# Side-chain changes in a minibinder against a Novosphingobium AIG2-like protein

The starting design is a helical minibinder of 64 residues that lays its second and third helices across strands and loops of its target, a gamma-glutamylcyclotransferase AIG2-like domain-containing protein from Novosphingobium. All structures and outcomes here are predicted, and none rests on measurement.

Target sequence: MNAPRRFFFYGTLLAGMETALTRRIHAHLRVLGPAQVRGRLVAICDPDGWYPALLPGEGRVIGMLYAARPSFTRATLGELDAYEGCSSRTHGAGEYRRAAIGARLDDGRCRAAQAYRYARPLPRGSLELPGGDFARWLVDTGASSFRQA

Starting design: MEEEEVEELFEKLTRMLKNGKPNEEDVDEALVSLFDYVFKVPSLPKKYQSELDKILELYDENVD

The predicted pose of the binder on its target:
């Protein structure tokens, strides 16, 4: 159909559904399971907390694979893209770009899914995460994640 | 990966996805190879971008 069927999230969209927007988006998604993609993970430092960037590379990045429920529409996709900064009518947006990627589930199955790749030069102070696991890195270091309004 | 190998992957995936119920393991193997290539390159040639879009539509129609 017109809207994508699967999404791989590896960062702040994995966090709890504390905002109305993230809760609304996840109401239209079903968890398929933990997954990995090939790539390079970087933590970006912002005054409001850390957030992850997926870049091309040879490493592995840990996240979660989701399937769109039948209730997931083009409007849902538009809200998700706006949250990630993909849809830009302002010159400050566009930090992430949505693109297809191959996600491997823990049982070995591979699925084509959409992921949000970082689309800007990395800011100074960005930190490579060679373990590829943003959520684990937050736990291990005690770092605060970026707080969405 | 050589350009000829990439074109063979696109042709193989298209054929598998068009010809009835595809074998999921064969599709998964081809997808791994294709997306390993796609993600590594800074830009995908225009012809492959169009074919990738078509494959993703077929894939979404045939694979849950």
């Amino acid at each position: 159909m017109n809207a994508p069927r699967r999404f791989f999230f590896y960062g702040t969209l994995l966090a709890g559904m504390e905002t109305a927007l993230t809760r609304r988006i996840h109401a239209h998604l079903r968890v398929l399971g933990p997954a990995q993609v090939r790539g390079r993970l970087v933590a970006i430092c912002d005054p409001d907390g850390w957030y992850p960037a997926l870049l091309p590379g040879e490493g592995r990045v840990i996240g979660m694979l989701y399937a769109a429920r039948p209730s997931f529409t083009r409007a849902t996709l538009g809200e998700l893209d706006a949250y990630e900064g993909c849809s830009s009518r302002t010159h400050g947006a566009g930090e992430y770009r949505r693109a297809a990627i191959g996600a491997r589930l823990d049982d070995g199955r591979c699925r084509a899914a959409q992921a949000y790749r970082y689309a800007r030069p990395l800011p100074r102070g960005s930190l490579e995460l060679p373990g590829g696991d943003f959520a684990r890195w937050l736990v291990d270091t005690g770092a605060s994640s970026f707080r969405q309004a | 990966m050589e350009e000829e190998e990439v074109e063979e992957l696109f042709e193989k995936l298209t054929r598998m996805l068009k010809n009835g119920k595809p074998n999921e393991e064969d599709v998964d193997e081809a997808l791994v190879s294709l997306f390993d290539y796609v993600f590594k390159v800074p830009s995908l040639p225009k012809k492959y971008q169009s074919e990738l879009d078509k494959i993703l539509e077929l894939y979404d129609e045939n694979v849950d």

On the binder's second helix, Phe35 rests against target Ala100, Ile101, Gly102 and Ala112, and Phe39 against target Leu54, Leu55, Pro56, Ile101 and Arg117. On the third, Tyr59 meets target Arg6, Arg111 and Ala112. Salt bridges surround these rings: binder Glu24 and Asp28 pair with target Arg111, binder Asp36 with target Arg38, binder Lys40 with target Glu58, and binder Asp60 with target Arg6. This design is the first running best.

## Methionine in place of Tyr59, leucine in place of Asp64

One would expect the Met59/Leu64 variant to bind more weakly than the running best. It cannot be placed reliably on the target. Methionine lacks the ring and hydroxyl of Tyr59, which hydrogen-bonds to the backbone of target Ala112, although the change at the binder's tail may also contribute.

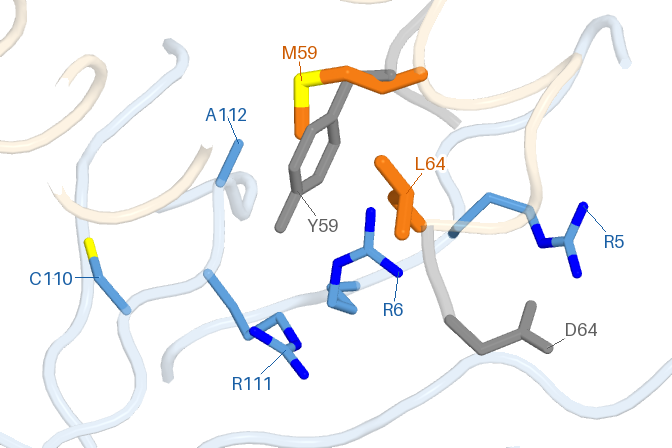
Met59 and Leu64, overlaid on the earlier pose near target Arg6 and Arg111, with old side chains gray, new ones orange and target residues blue. In every panel, a dashed line is a polar contact in that particular model; the text goes by what most predictions agree on, which may be fewer bonds.

## Glutamine in place of Asp64

Modelling Gln64 gives essentially unaltered binding. Either terminal residue only grazes target Arg6 and Arg111, suggesting that this charge matters little here. Binder Asp36 loses its salt bridge to target Arg38, and the change is not kept.

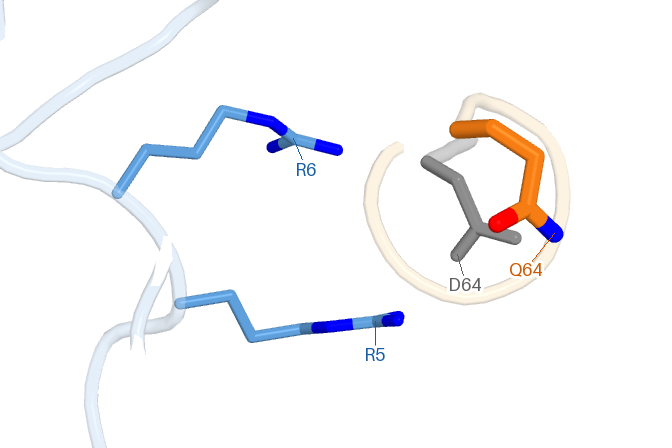
Glutamine in place of Asp64, beside target Arg5 and Arg6.

## Glutamine in place of Leu31, lysine in place of Phe39

The computed verdict on Gln31 with Lys39 is worsened binding. No dependable arrangement emerges. Lysine would bring a positive charge to a largely nonpolar patch beside target Arg117, while glutamine adds polarity where the second helix brushes target Cys110 and Ala112. Either could be responsible.

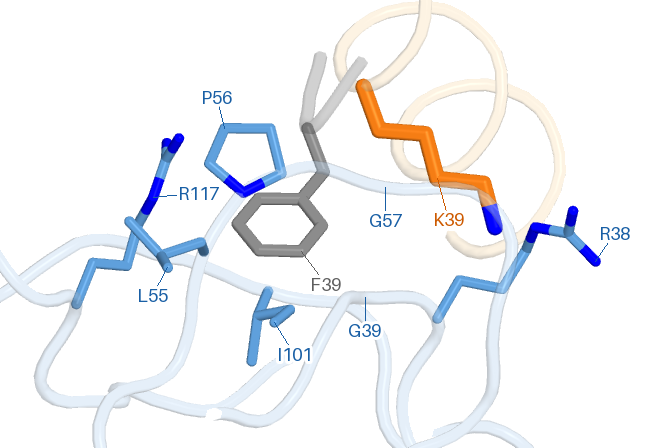
Lysine in place of Phe39, overlaid on the earlier pose near target Pro56 and Arg117.

## Tyrosine in place of Leu31, leucine in place of Phe39

Assessed against the target, the Tyr31/Leu39 variant shows a predicted loss in affinity. Its placement is uncertain. Tyrosine may crowd the space beside target Cys110 and Ala112, and leucine offers less surface than phenylalanine, but this pair does not separate the effects.

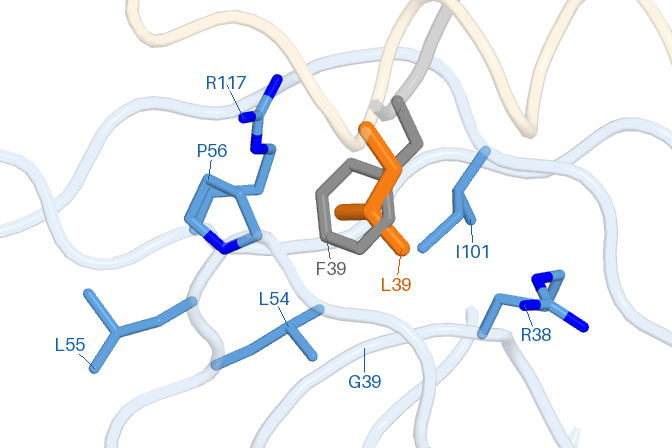
Leucine in place of Phe39, near target Leu54, Pro56 and Ile101.

## Alanine in place of Leu31, threonine in place of Phe35

Predicted binding deteriorates with Ala31 and Thr35. Both shrink nonpolar side chains on the second helix, plausibly uncovering the target strands around Gly102 and Ala112, though there is no trustworthy structure to confirm this.

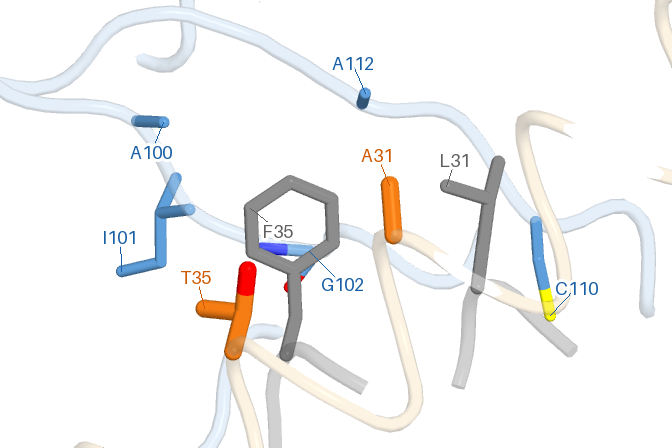
Ala31 and Thr35 in the binder, with target Ile101, Gly102 and Ala112.

## Arginine in place of Lys40

The Arg40 variant would be expected to bind about as tightly as the running best. At the end of the second helix, the salt bridge to target Glu58 gives way to glancing contact with target Pro56 and Arg117, so that bridge seems dispensable. The change is not adopted.

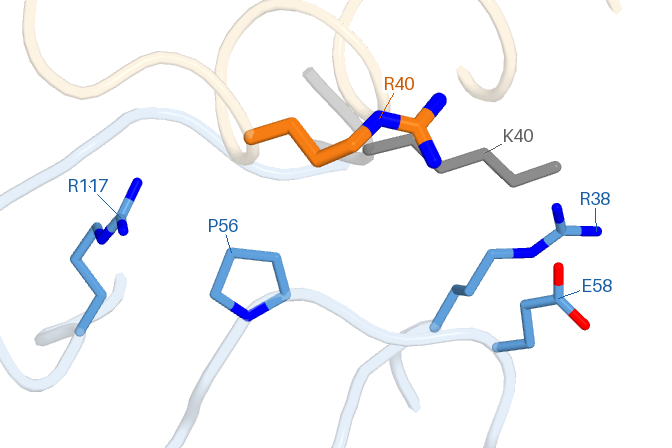
Arginine in place of Lys40, near target Pro56, Glu58 and Arg117.

## Glutamine in place of Leu56

For Gln56, the model reports impaired binding. It finds no convincing placement. Leu56, on the third helix, only skims target Ala100 and Ala112, so direct contacts hardly explain the loss. A polar amide may be poorly tolerated between the helices and this nonpolar surface.

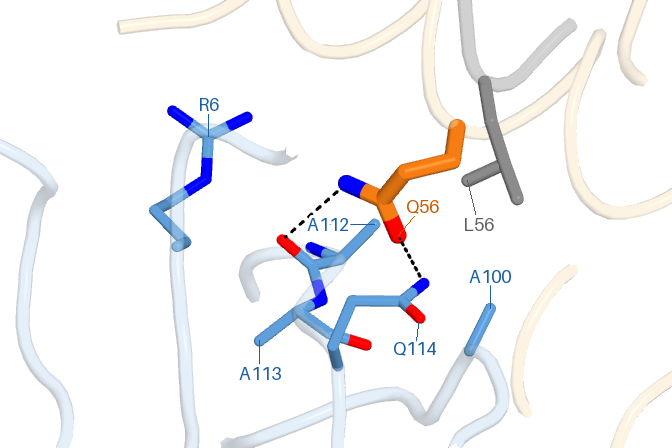
Glutamine in place of Leu56, near target Ala100 and Ala112.

## Leucine in place of Phe39, glycine in place of Asp60

With Leu39 and Gly60, the predicted verdict is poorer binding. The new contacts are unresolved. Glycine cannot keep the salt bridge from Asp60 to target Arg6 and may loosen the third helix, although its effect is not isolated.

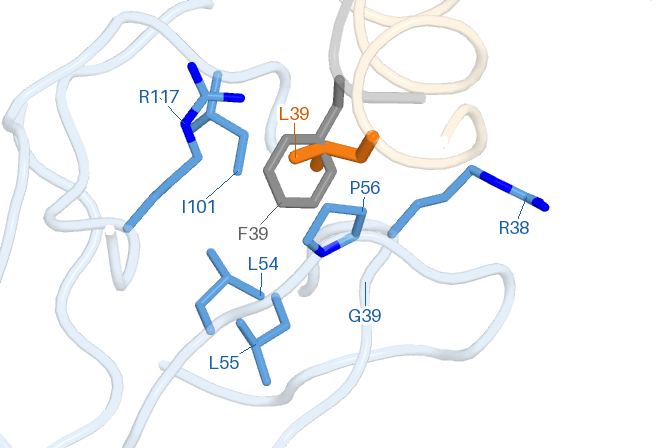
Leucine in place of Phe39, beside target Leu55, Pro56 and Arg117.

## Tyrosine in place of Phe39, aspartate in place of Tyr59

The Tyr39/Asp59 variant is computed to lose affinity. The complex is poorly defined. Aspartate removes the ring lying against target Arg6 and Arg111, while tyrosine adds a hydroxyl near target Leu54 and Ile101, and either might be costly.

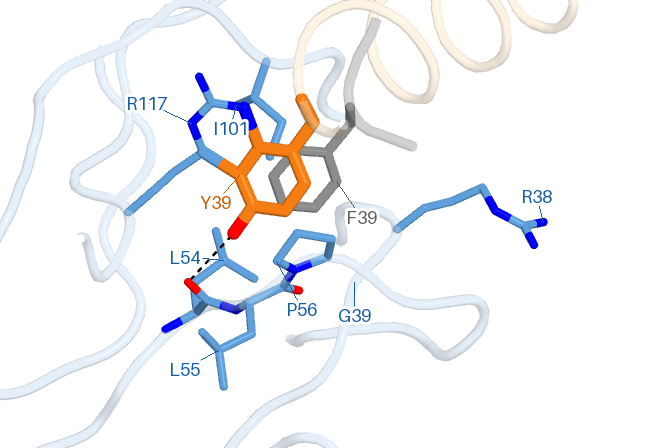
Tyrosine in place of Phe39, near target Leu54 and Ile101.

## Isoleucine in place of Tyr59

Modelled binding deteriorates with Ile59 alone. No reliable fit remains. Nonpolar character thus seems insufficient here: a short, branched side chain probably cannot reproduce tyrosine's flat contact with target Arg6 and Arg111 or its hydrogen bond to target Ala112.

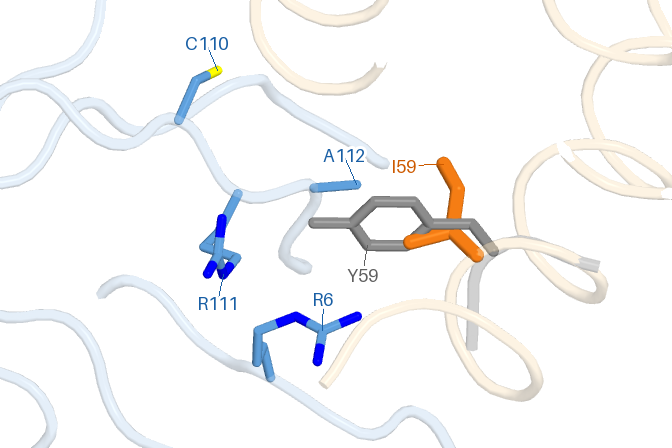
Isoleucine in place of Tyr59, overlaid on the earlier pose near target Arg6 and Ala112.

## Isoleucine in place of Val38, alanine in place of Lys40

One would expect the Ile38/Ala40 variant to bind about as tightly as the running best. Neither residue at binder position 38 makes lasting target contact. Ala40 gives up the bridge to target Glu58 and just reaches target Pro56, again suggesting that the charge is unnecessary. The pair is set aside.

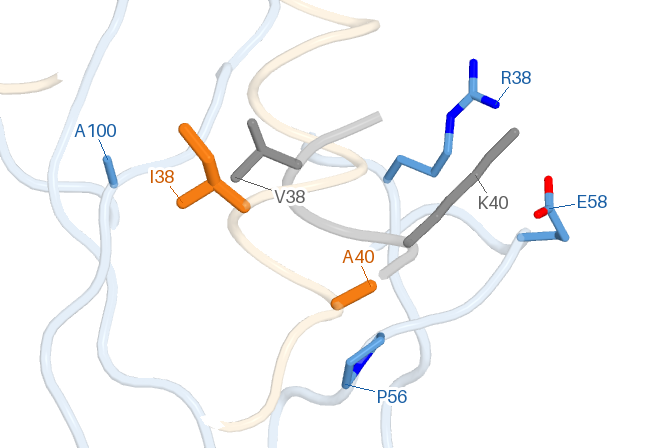
Ile38 and Ala40 in the binder, with target Pro56 and Glu58.

## Leucine in place of Phe39

For Leu39 alone, the model returns little alteration in binding. Leucine exchanges the ring's broad contacts for packing against target Arg38. The ring therefore appears replaceable, and the earlier losses involving Leu39 more likely reflect Tyr31 and Gly60, alone or in combination with it. The running best stands.

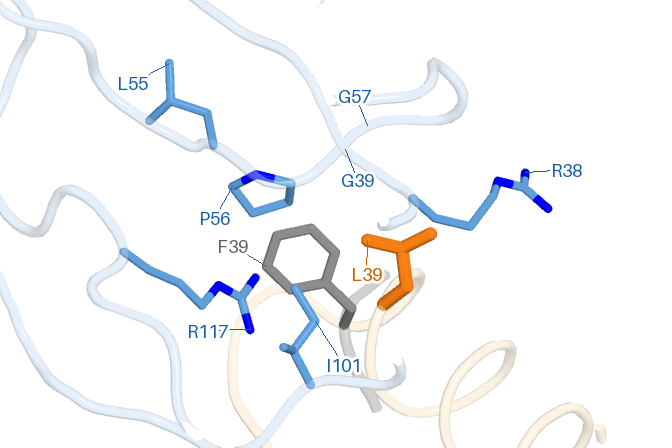
Leucine in place of Phe39, with target Arg38, Pro56 and Gly57.

## Tyrosine in place of Phe35

The computed verdict on Tyr35 is worsened binding. One added hydroxyl leaves the binder without a well-defined position. Phe35 lies against target Ala100, Ile101, Gly102 and Ala112, where there may be neither room nor a hydrogen-bonding partner for that group.

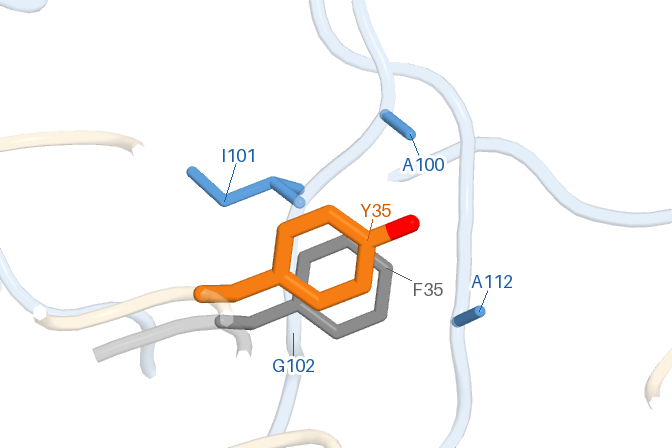
Tyrosine in place of Phe35, near target Ala100, Gly102 and Ala112.

## Leucine in place of Pro45

Assessed against the target, the Leu45 variant shows a predicted gain in affinity. Pro45, early in the third helix, has no stable target contact, whereas leucine reaches target Pro56 and Arg117, probably extending the nonpolar interface. Binder Pro42 also meets target Pro56, and binder Phe39 gains a backbone hydrogen bond with target Gly57. At the other end, binder Tyr59 loses its hydrogen bond and binder Val63 leaves target Arg111. This variant becomes the running best.

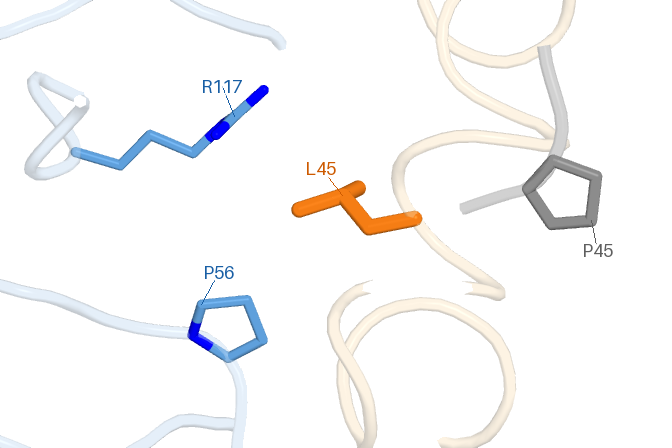
Leucine in place of Pro45, near target Pro56 and Arg117, with the old binder overlaid on the new pose.

## Threonine in place of Phe39, alanine in place of Lys40

Predicted binding improves greatly with Thr39 and Ala40. Threonine sheds most of the ring's packing, but keeps contact with target Arg38 and the backbone bond to target Gly57, and adds a hydrogen bond to target Arg117. Of lysine's contacts with target Arg38, Gly57 and Glu58, alanine retains the last.

Elsewhere, binder Glu29 gains a salt bridge to target Arg104, while binder Val32 and Asp36 settle against target Arg111 and Arg38, respectively. Smaller side chains may let the second helix seat better, though neither change can take sole credit. Both are carried forward.

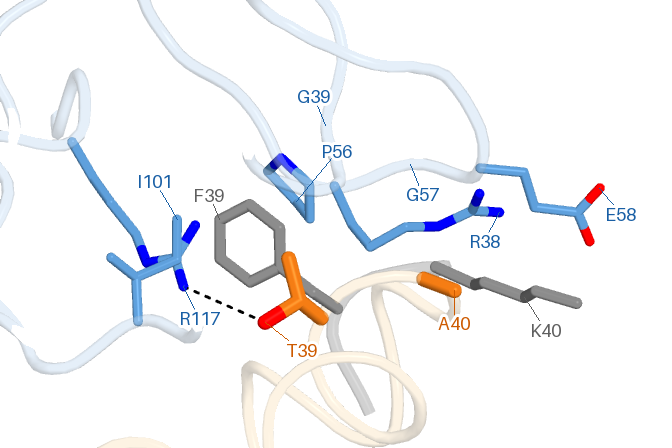
Thr39 and Ala40 in the binder, with target Arg38, Gly57, Glu58 and Arg117.

## Methionine in place of Leu52, phenylalanine in place of Val63

One would expect the Met52/Phe63 variant to bind more tightly than the running best. On the third helix, flexible methionine rests against target Ala100, which leucine scarcely reaches. Phe63 has no persistent target contact, and hydrogen bonds from binder positions 60 and 63 to target Arg5 disappear, as does that from binder Thr39 to target Arg117. The contacts point toward methionine, but its contribution is not isolated. Both changes are kept.

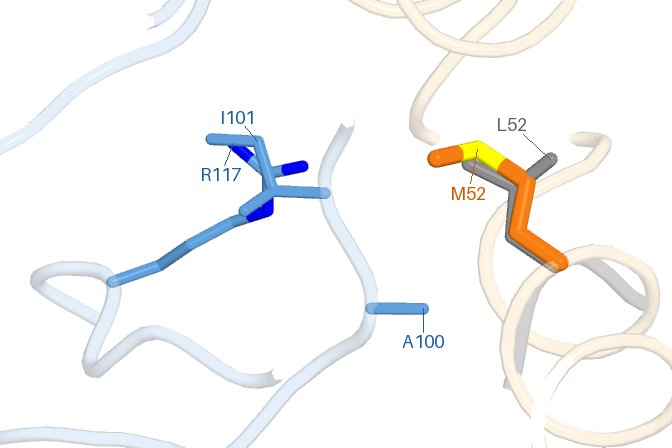
Methionine in place of Leu52, near target Ala100 and Ile101.

## Tryptophan in place of both Met52 and Glu57

Modelling Trp52 with Trp57 gives severely impaired binding. No credible complex results. A rigid indole may not fit where methionine meets target Ala100. Glu57 has no regular target partner, but replacing it could disturb the binder itself.

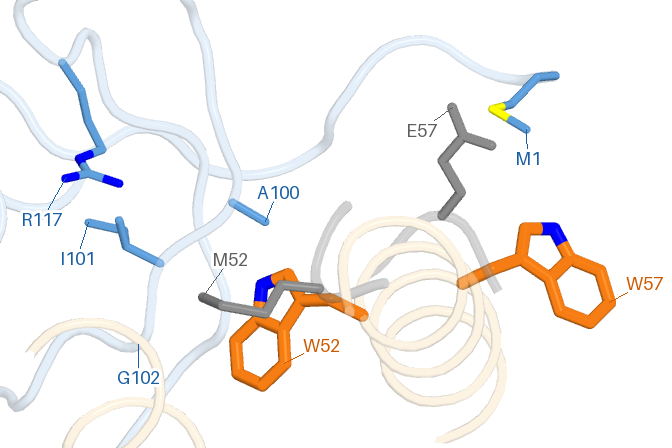
Trp52 and Trp57 in the binder, with target Met1, Ala100 and Ile101.

## Arginine in place of Glu61

The predicted verdict on Arg61 is steady binding. Glutamate, late in the third helix, leans on target Met1, which arginine only brushes. This peripheral site apparently tolerates either charge, and Glu61 stays.

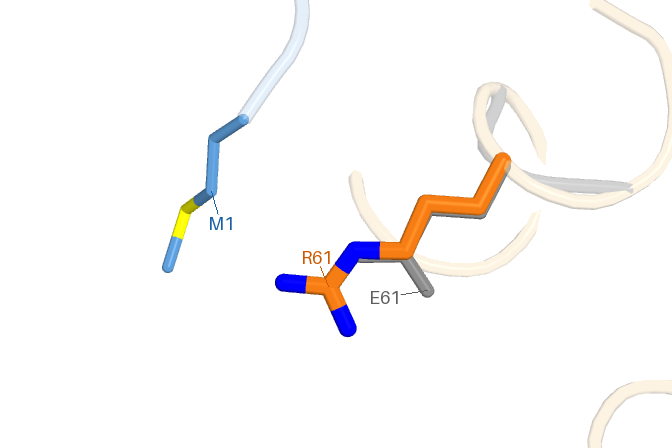
Arginine in place of Glu61, beside target Met1.

## Aspartate in place of Ser33, asparagine in place of Asp53

The Asp33/Asn53 variant shows no appreciable change in computed affinity. On the second helix, aspartate turns serine's faint contact with target Arg104 into a salt bridge, while on the third, asparagine preserves the hydrogen bond to the backbone of target Ala100. Binder Asp28 and Glu29 lose their packing against target Cys110, perhaps offsetting the new bridge. Neither change is retained.

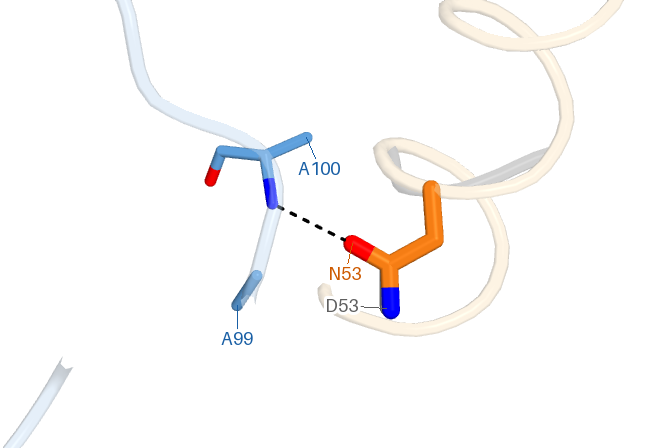
Asparagine in place of Asp53, near target Ala99 and Ala100.

## The resulting design and what the target favors

The best design overall carries Thr39, Ala40, Leu45, Met52 and Phe63. It is predicted to bind far better than the starting design, through a confidently modelled interface.

Final sequence: MEEEEVEELFEKLTRMLKNGKPNEEDVDEALVSLFDYVTAVPSLLKKYQSEMDKILELYDENFD

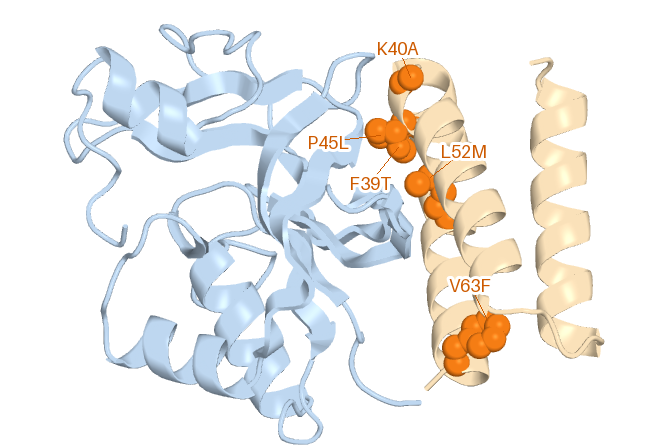
The whole final complex, with the target pale blue, the binder pale orange and side chains that differ from the start as orange spheres.

The predictions favor a nonpolar center over the target strands bearing Ala100, Gly102, Cys110 and Ala112, supplied by binder Leu31, Val32, Phe35, Met52 and Leu56. Binder Pro42 and Leu45 extend it to target Pro56, and with Leu45 present, the small pair Thr39 and Ala40 is preferred beside the target's Gly57 loop.

Around this center, the favored design answers an arginine-rich surface with acids: binder Asp28 pairs with target Arg111, Asp36 with target Arg60 and Arg104, Asp60 with target Arg6, and Asp64 with target Arg5. Binder Tyr59 also lies against target Arg6, and polar residues at binder positions 49 and 53 hydrogen-bond to the backbone of target Ala100.

The predictions disfavor a hydroxyl on the ring at binder position 35, a polar amide at 56 and loss of tyrosine at 59. Less certainly, since these changes come in pairs, they disfavor replacing Leu31, glycine at 60 and tryptophans at 52 and 57. Adjusting peripheral charges makes little predicted difference, whereas the gains accompany added packing and a closer fit to the target's backbone.